# Shaping a two-helix minibinder against PaaJ

A lone tyrosine stands out in the binding site studied here, a surface of helices, strands and proline-bearing loops on the bacterial phenylacetate-CoA oxygenase subunit PaaJ. The binder was a 78-residue miniprotein that lay against this surface with two helices.

Target sequence: MVTEKEIWQWLEEVPDPEIPVISVLDLGVVRKVEITKDGKVNVTITPTYSGCPAMSAISISIRLKLIEKGLKNINVINQLSPSWTTDWMTEEGKQKMKAYGIAPPTKNPSSDELFSDEQNIECPQCGSHDTRLISQFGSTACKAMYQCNSCHEPFDYFKCHH

Starting binder: SLAELAALRAEQEDYRRADRAEHARRSRELLAIMRAQGGPEDVARAERHLRRLAERRERYSADMSRRHRRVLDQLERQ

Modelled complex:
């Protein structure tokens, strides 16, 4: 008999389609796993922003992963409230993201909000904090593009905007 | 059922097409910003960065498409 714990373990193998080095669990988009009395598996997911086109791809990947593991009755539920927050990301996910070359989100935007999200982002290549914002809209909606003033390499900063 | 599997295949293909188009559009916008703000070296670095991102996304998309197709093919044989 399948357990919820086993389903959580299998979902760790489902990568995020935009940042494939991290899982959908690392990103914090999977909110709940439930097995009903009649054996139906419900997986609840929340997008990183409203209208995110990757949610369809994530839903399909979850369904196919669980089908591959032998499950048949699977429902993936999109839940928009509460809204996704960077606090739901794992620390392991943030470290994998940084190693991949994407600056992970920081926890301290409110005290220096005018400058913290657009300044002082650590370059994932060289570790310098001497970086500048190029565009609030990076290669995808959840990213901003920065350039390091020390090593001169551009990089994406993962932030979800609304 | 076979109809559900066909719908999943179509949905995957629609997503991949839309994703490639959106990434290409955003890359053009970012390069336009870099041309307005930076010199030729900054533009060249941005072009390399965006090309590497596109290549990594395409490799991942192709890998996942192959894995998903294998699962779907197995289900059709049942």
């Amino acid at each position: 008999m399948v357990t919820e714990k086993e389903i959580w373990q299998w979902l760790e193998e489902v990568p995020d389609p935009e940042i494939p080095v991290i899982s959908v669990l690392d990103l914090g988009v999977v909110r709940k796993v439930e097995i009903t009395k009649d054996g139906k598996v419900n997986v609840t997911i929340t997008p990183t922003y409203s209208g995110c086109p990757a949610m369809s791809a994530i839903s399909i990947s979850i369904r196919l992963k669980l089908i591959e593991k032998g499950l048949k009755n699977i429902n993936v539920i999109n839940q928009l409230s509460p809204s996704w927050t960077t606090d739901w990301m794992t620390e392991e996910g943030k470290q994998k993201m940084k190693a991949y070359g994407i600056a992970p989100p920081t926890k301290n935007p409110s005290s220096d909000e005018l400058f913290s999200d657009e300044q002082n982002i650590e370059c994932p290549q060289c570790g310098s904090h001497d970086t500048r914002l190029i565009s609030q809209f990076g290669s995808t909606a959840c990213k901003a593009m920065y350039q390091c003033n020390s090593c001169h390499e551009p990089f994406d900063y993962f932030k979800c905007h609304h | 059922s076979l109809a559900e599997l066909a719908a999943l295949r179509a949905e995957q293909e629609d997503y991949r097409r839309a994703d490639r188009a959106e990434h290409a559009r955003r890359s053009r916008e970012l390069l336009a910003i870099m041309r307005a703000q930076g010199g030729p070296e900054d533009v060249a670095r941005a072009e390399r960065h965006l090309r590497r991102l596109a290549e990594r996304r395409e490799r991942y998309s192709a890998d996942m498409s192959r894995r998903h197709r294998r699962v779907l093919d197995q289900l059709e044989r049942q």

All structures and changes in binding described here were computed, and none was measured. At each step, a script mutated the current lead, meaning the best design so far, and the variant was compared with it. Mutations always refer to the binder.

## Step 1: Q12L

Q12L was predicted to bind better and became the current lead. The glutamine in helix 1 had only grazed the target's I60, whereas leucine settled against it. A nonpolar side chain probably made a better partner for isoleucine than a polar amide did.

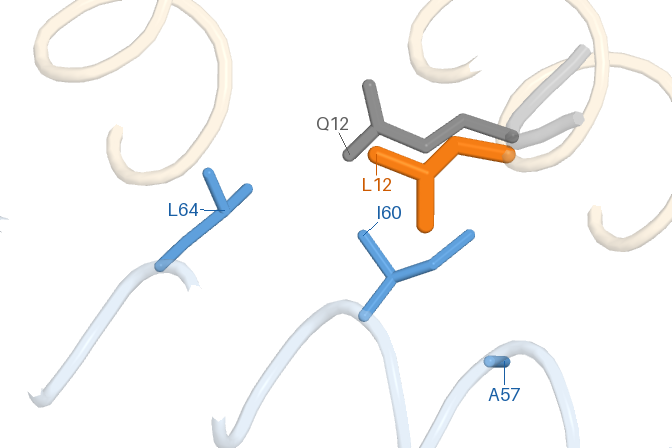
Q12L beside target A57, I60 and L64, with the old side chain gray, the new one orange and target residues blue. Each close-up shows one of several predicted models, with close polar atoms joined by dashes; only those that persist from model to model count as bonds in the text.

## Step 2: Y15V

With Y15V, predicted affinity was lower, and tyrosine stayed. Its ring had spread from helix 1 across the target's P17, P53, A54 and A57, but valine reached only A57. This patch of small side chains apparently needed a broad residue to cover it.

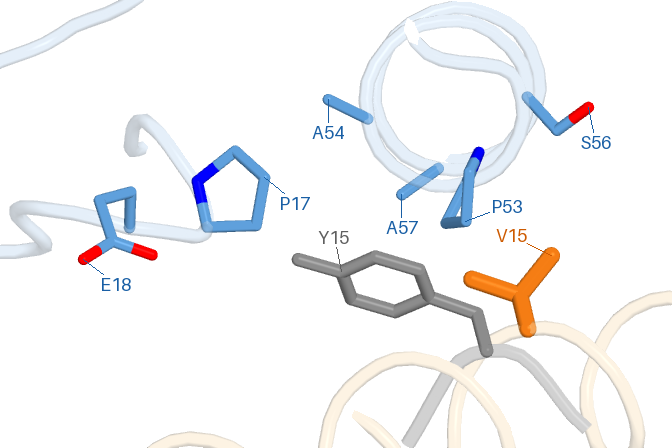
Y15V with target P17, P53, A54 and A57.

## Step 3: R45N

R45N left predicted binding about the same and was not kept. Arginine in helix 2 had rested against the target's H152, while asparagine hydrogen-bonded to that residue's backbone. One kind of contact seemingly substituted for the other.

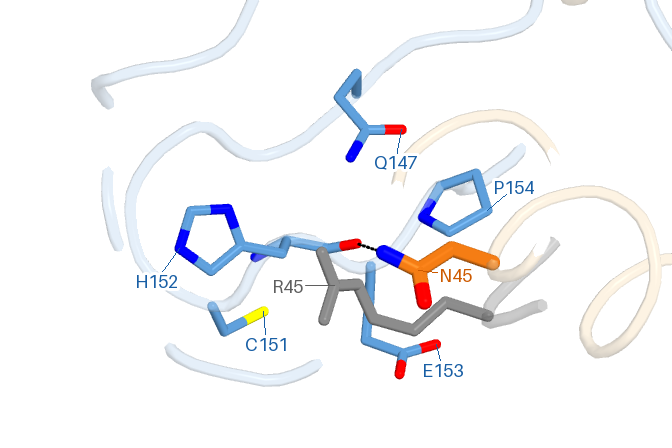
R45N near target H152, E153 and P154.

## Step 4: R26H

R26H was computed to be favorable, and the variant took over as the current lead. Arginine in helix 1 had touched the target's S139 and T140, whereas histidine lay against G138, S139 and M145. Nearby, binder E29 gained a hydrogen bond to target S135 and binder L30 met target P154, although some other contacts lapsed. The compact ring may have seated this part of the helix better against the target's strands.

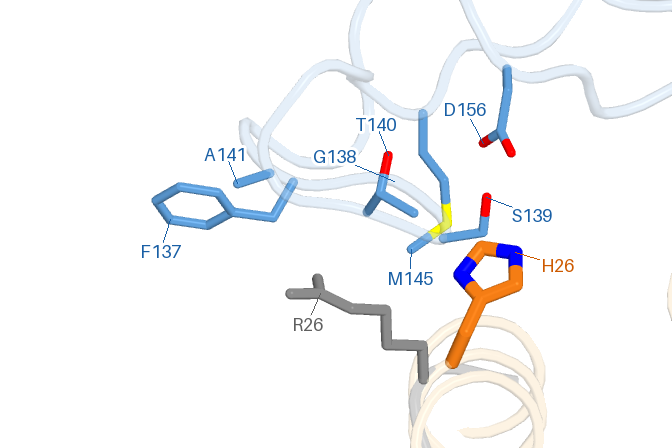
R26H with target G138, S139, T140 and M145.

## Step 5: H68Q

Predicted affinity hardly moved with H68Q, so histidine remained. Both residues hydrogen-bonded from helix 2 to the target's S61 and touched its L64. A polar side chain of similar reach could evidently do the same job.

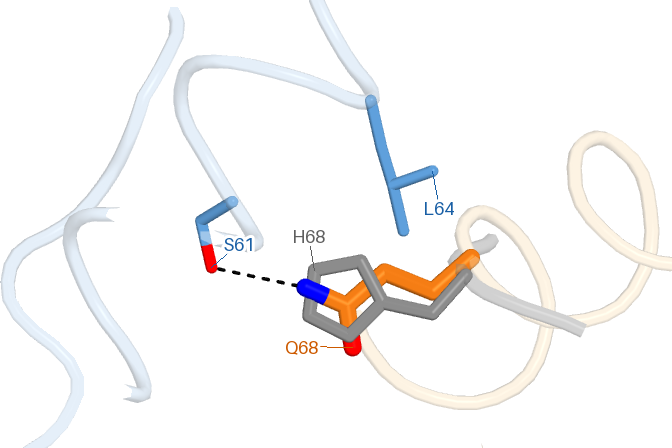
H68Q beside target S61 and L64.

## Step 6: L8F, Y60N, H68A and L75F

Together, L8F, Y60N, H68A and L75F made no clear difference to predicted binding and were set aside. In helix 1, F8 extended leucine's contact with target I60 to R63 and L64. In helix 2, N60 kept target P20 but lost V21, A68 gave up the hydrogen bond to target S61, and F75 only brushed target I67. Gains and losses may have cancelled.

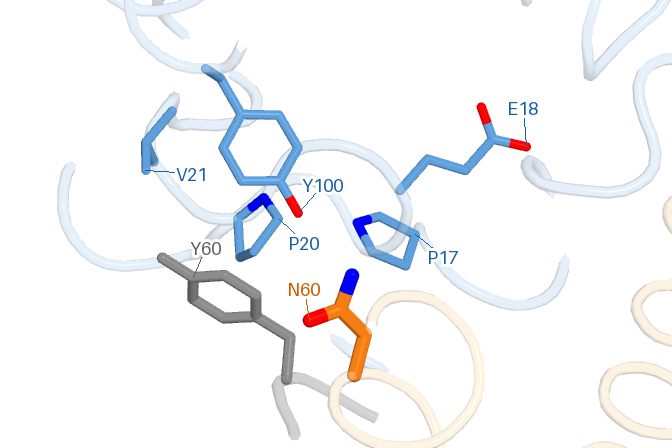
Y60N with target P20 and V21.

## Step 7: L12F, Y15W, H26R and A44E

The combination of L12F, Y15W, H26R and A44E was predicted to bind worse and was dropped. F12 added contact with target A57, and W15 covered tyrosine's patch while hydrogen-bonding to the backbone of target P53. R26 returned to target S139 and T140, and the neighboring contacts gained in step 4 vanished. Position 44 had no lasting contact either way. Undoing R26H plausibly contributed, but its share could not be separated.

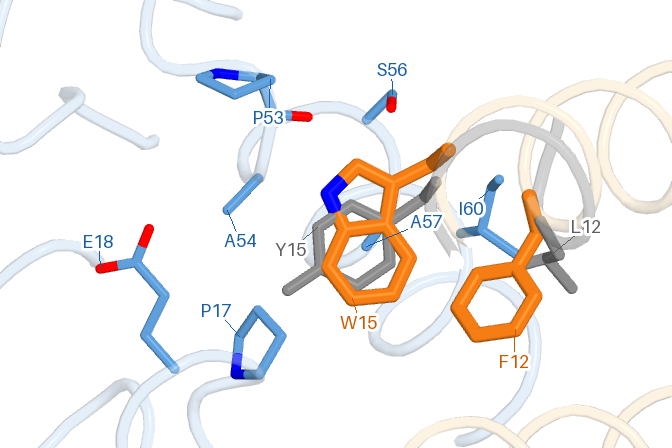
Y15W and L12F with target P17, P53, A54, A57 and I60.

## Step 8: V71K

V71K was predicted to bind far more weakly, and valine was retained. From helix 2, valine had nestled among the target's L64, I67 and E68. Lysine touched only E68, and the binder's H68 lost its hydrogen bond to target S61. Even with a glutamate nearby, a long charged side chain appeared to be a poor replacement for close hydrophobic contact.

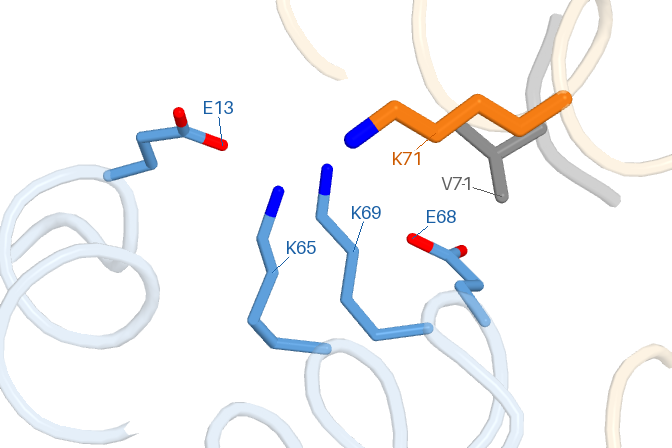
V71K near target K65 and E68, with the old binder overlaid on the new pose.

## Step 9: I33A

Predicted affinity was lower for I33A, which was discarded. Isoleucine in helix 1 had leaned on the target's I134, which alanine scarcely reached. Binder M34 picked up that contact, but binder E29 and L30 lost theirs with target S135, M145 and P154. The larger side chain probably helped hold the helix in register.

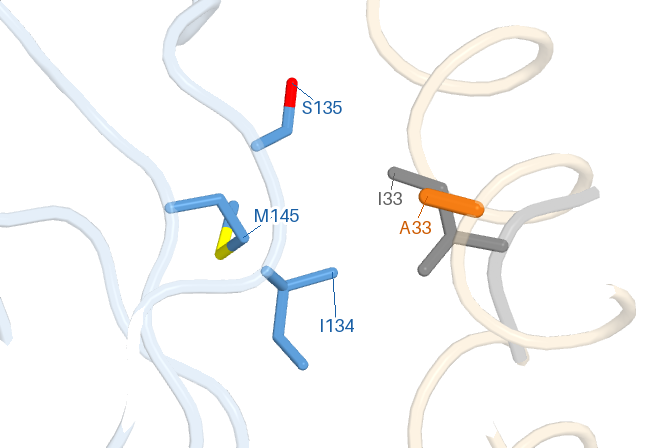
I33A with target I134, S135 and M145.

## Step 10: E29D, R56V, Y60E and L72F

The variant carrying E29D, R56V, Y60E and L72F was predicted to bind more tightly and became the current lead. The mutated residues themselves offered little explanation. D29 lost the hydrogen bond to target S135, and V56 still touched target Y100 but no longer bonded to its backbone. E60 kept target P20 without V21, and F72 met target L64 as leucine had.

Elsewhere, binder L12 reached target A57, while binder Y15 and H49 gained hydrogen bonds to the backbones of target E18 and P154, respectively. A small shift in seating may have been responsible, but no single mutation could be credited.

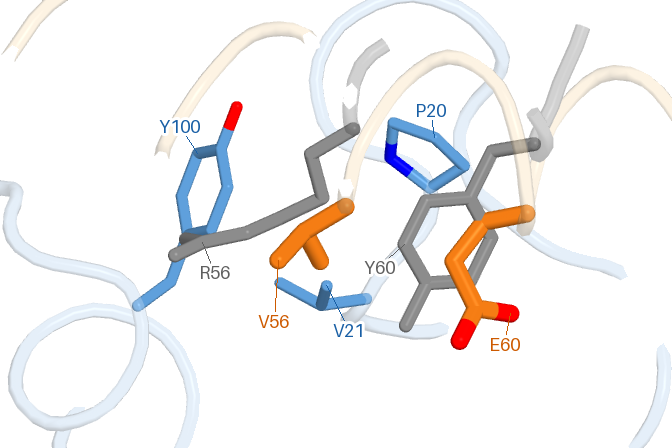
Y60E and R56V with target P20, V21 and Y100.

## Step 11: Y15F, D19I, R25V and R57V

Y15F, D19I, R25V and R57V were jointly computed to be unfavorable and went no further. F15 covered the same patch as tyrosine but, lacking a hydroxyl, lost the bond to target E18. I19 gained contact with that glutamate, V25 lost a faint touch on target G138, and V57 drew back from target P20. Binder L53 also lost its backbone hydrogen bond to target Y100. Any of these changes could have contributed.

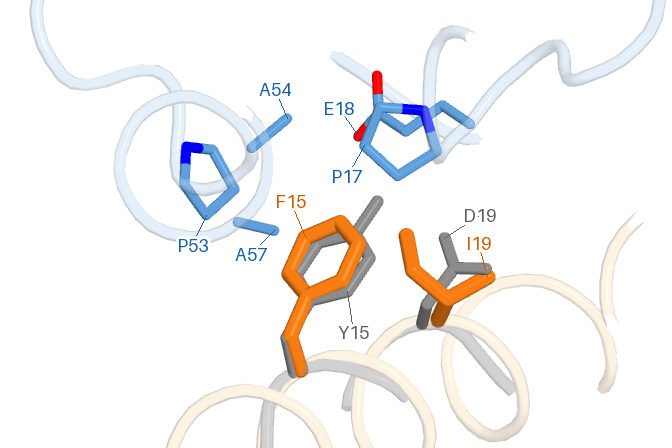
Y15F and D19I with target P17, E18, P53, A54 and A57.

## Step 12: Y15W

On its own, Y15W was predicted to bind about as well as the current lead, which stayed in place. Tryptophan covered the target's P17, E18, A54 and A57, giving up P53 and the hydrogen bond to E18. Set beside the valine result, this suggested that broad aromatic coverage mattered more than that particular bond.

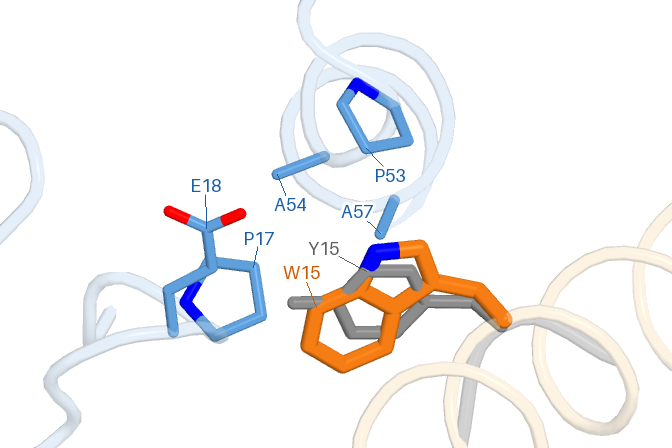
Y15W with target P17, E18, P53, A54 and A57.

## Step 13: L12F

L12F alone was predicted to bind worse, so leucine stayed. Both side chains touched the target's A57 and I60, but the neighboring binder Y15 lost its hydrogen bond to target E18. Since step 12 had tolerated losing that bond, the likelier cause was a bulky ring fitting this spot less well than leucine.

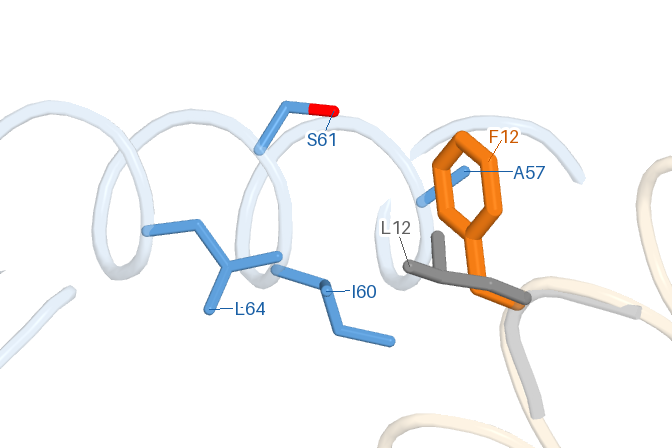
L12F beside target A57, I60 and L64.

## Step 14: R45L

R45L was computed to be roughly neutral and was not adopted. Arginine by now lay along the target's H152, E153 and P154, and leucine kept only H152. Binder H49 took up contact with target E153, while binder D42 lost its hydrogen bond to target Q147. The positive charge seemed dispensable.

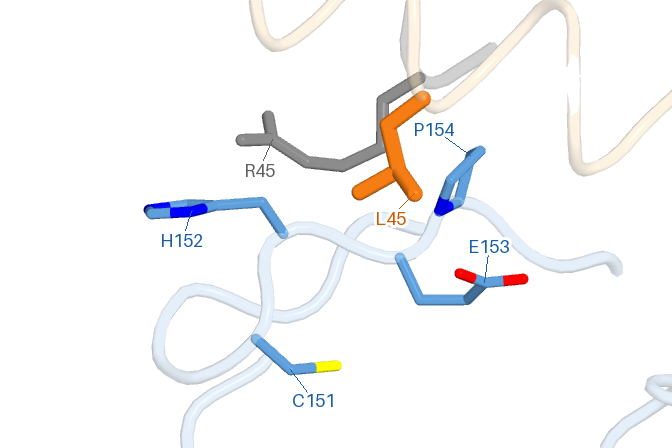
R45L with target H152, E153 and P154.

## Step 15: E60K

With E60K, predicted affinity was essentially unchanged, and glutamate remained. Both residues rested against the target's P20. Tolerance of a charge reversal suggested that this contact used the side chain's hydrocarbon stem more than its tip.

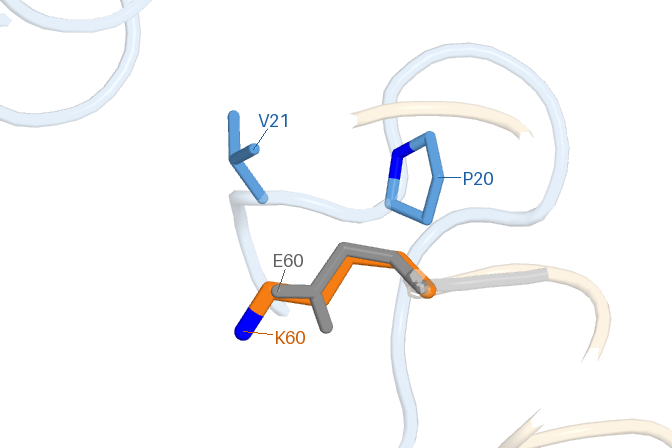
E60K beside target P20 and V21.

## Step 16: D42E

D42E brought no appreciable change in predicted binding and was passed over. Aspartate in helix 2 had hydrogen-bonded to the target's Q147, which the longer glutamate merely skimmed. That bond was probably worth little, though a new one between binder Q37 and target R132 may have compensated.

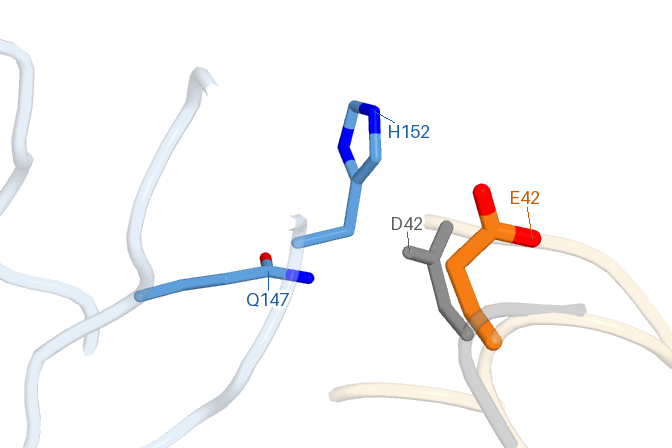
D42E near target Q147 and H152.

## Step 17: R45Y

For R45Y, predicted affinity stayed level, and arginine was kept. Like leucine, tyrosine retained only the target's H152, with binder H49 taking up target E153. Polar, aliphatic and aromatic replacements had now all been tolerated, suggesting an undemanding position.

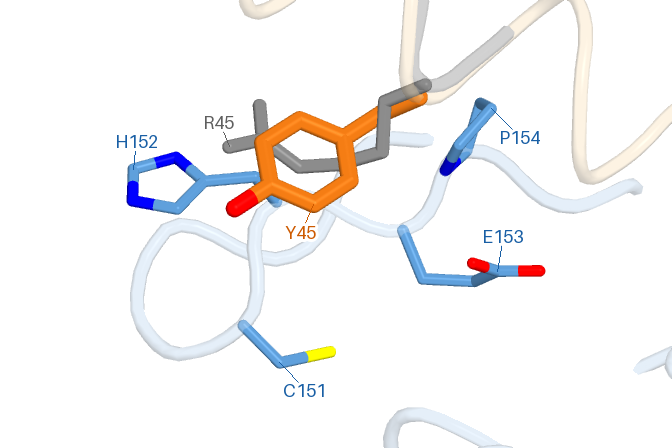
R45Y with target H152, E153 and P154.

## Step 18: H68R

H68R was computed to be strongly unfavorable and was rejected. Arginine still hydrogen-bonded to the target's S61 and touched its L64, so the local contacts did not explain the drop. Farther away, binder Y15 lost its bond to target E18, and binder R52 and L53 lost theirs to target Y100. Given the earlier tolerance of glutamine, and of alanine within a group, arginine's length or charge may have displaced the binder.

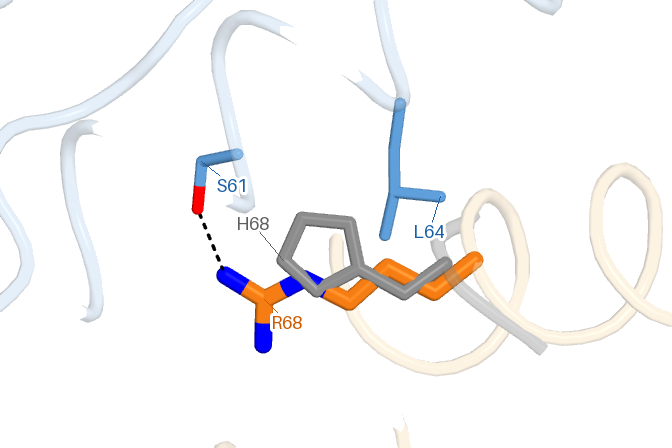
H68R beside target S61 and L64.

## Step 19: E11F, R25Q, E60M and L75P

With E11F, R25Q, E60M and L75P, predicted affinity was much lower, and the current lead stood. F11 lay against target S56, A57 and I60 but lost glutamate's hydrogen bond to S56. Q25 made no lasting contact, M60 added target V21 to P20, and P75 abandoned target I67. Binder Y15 and L53 also lost their bonds to target E18 and Y100. Proline disrupts helices, making L75P a reasonable suspect, though it was never tested alone.

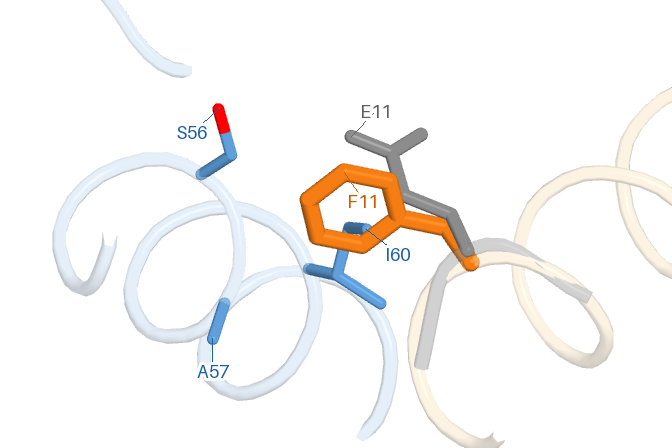
E11F with target S56, A57 and I60.

## The final design and what the target favored

The best design overall came from step 10 and carried Q12L, R26H, E29D, R56V, Y60E and L72F. It was predicted to bind far better than the starting binder, with a confidently modelled interface.

Final binder: SLAELAALRAELEDYRRADRAEHARHSRDLLAIMRAQGGPEDVARAERHLRRLAEVRERESADMSRRHRRVFDQLERQ

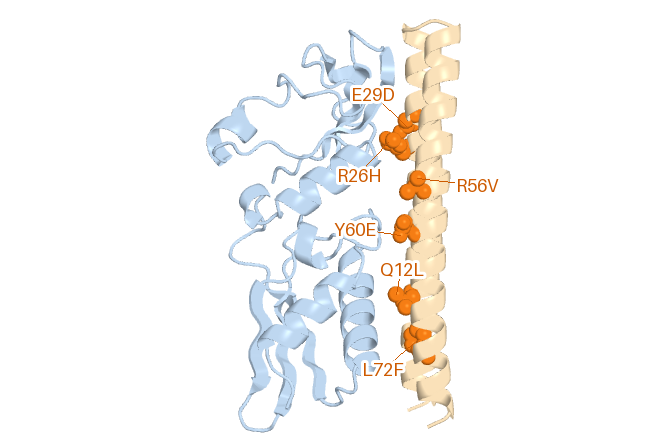
The whole final complex, with the target pale blue, the binder pale orange and side chains that differ from the start as orange spheres.

The predictions favored well-fitted nonpolar side chains along the target helix bearing A57, I60, L64 and I67, especially leucine at binder position 12 and valine at 71. Binder position 15 called for a broad aromatic, tyrosine or tryptophan, over target P17, A54 and A57. At the target's strands, histidine was preferred at binder position 26, beside target M145, and isoleucine at 33, against target I134. Binder position 68 suited histidine or glutamine facing target S61. Binder residues 52, 53 and 56 engaged the target's Y100, although none was tested alone, while positions 42, 45 and 60 allowed some freedom.

The predictions argued against shrinking binder positions 15 or 33, enlarging 12 to phenylalanine, and above all placing arginine at 68 or lysine at 71. On less direct evidence, they also favored keeping proline out of helix 2.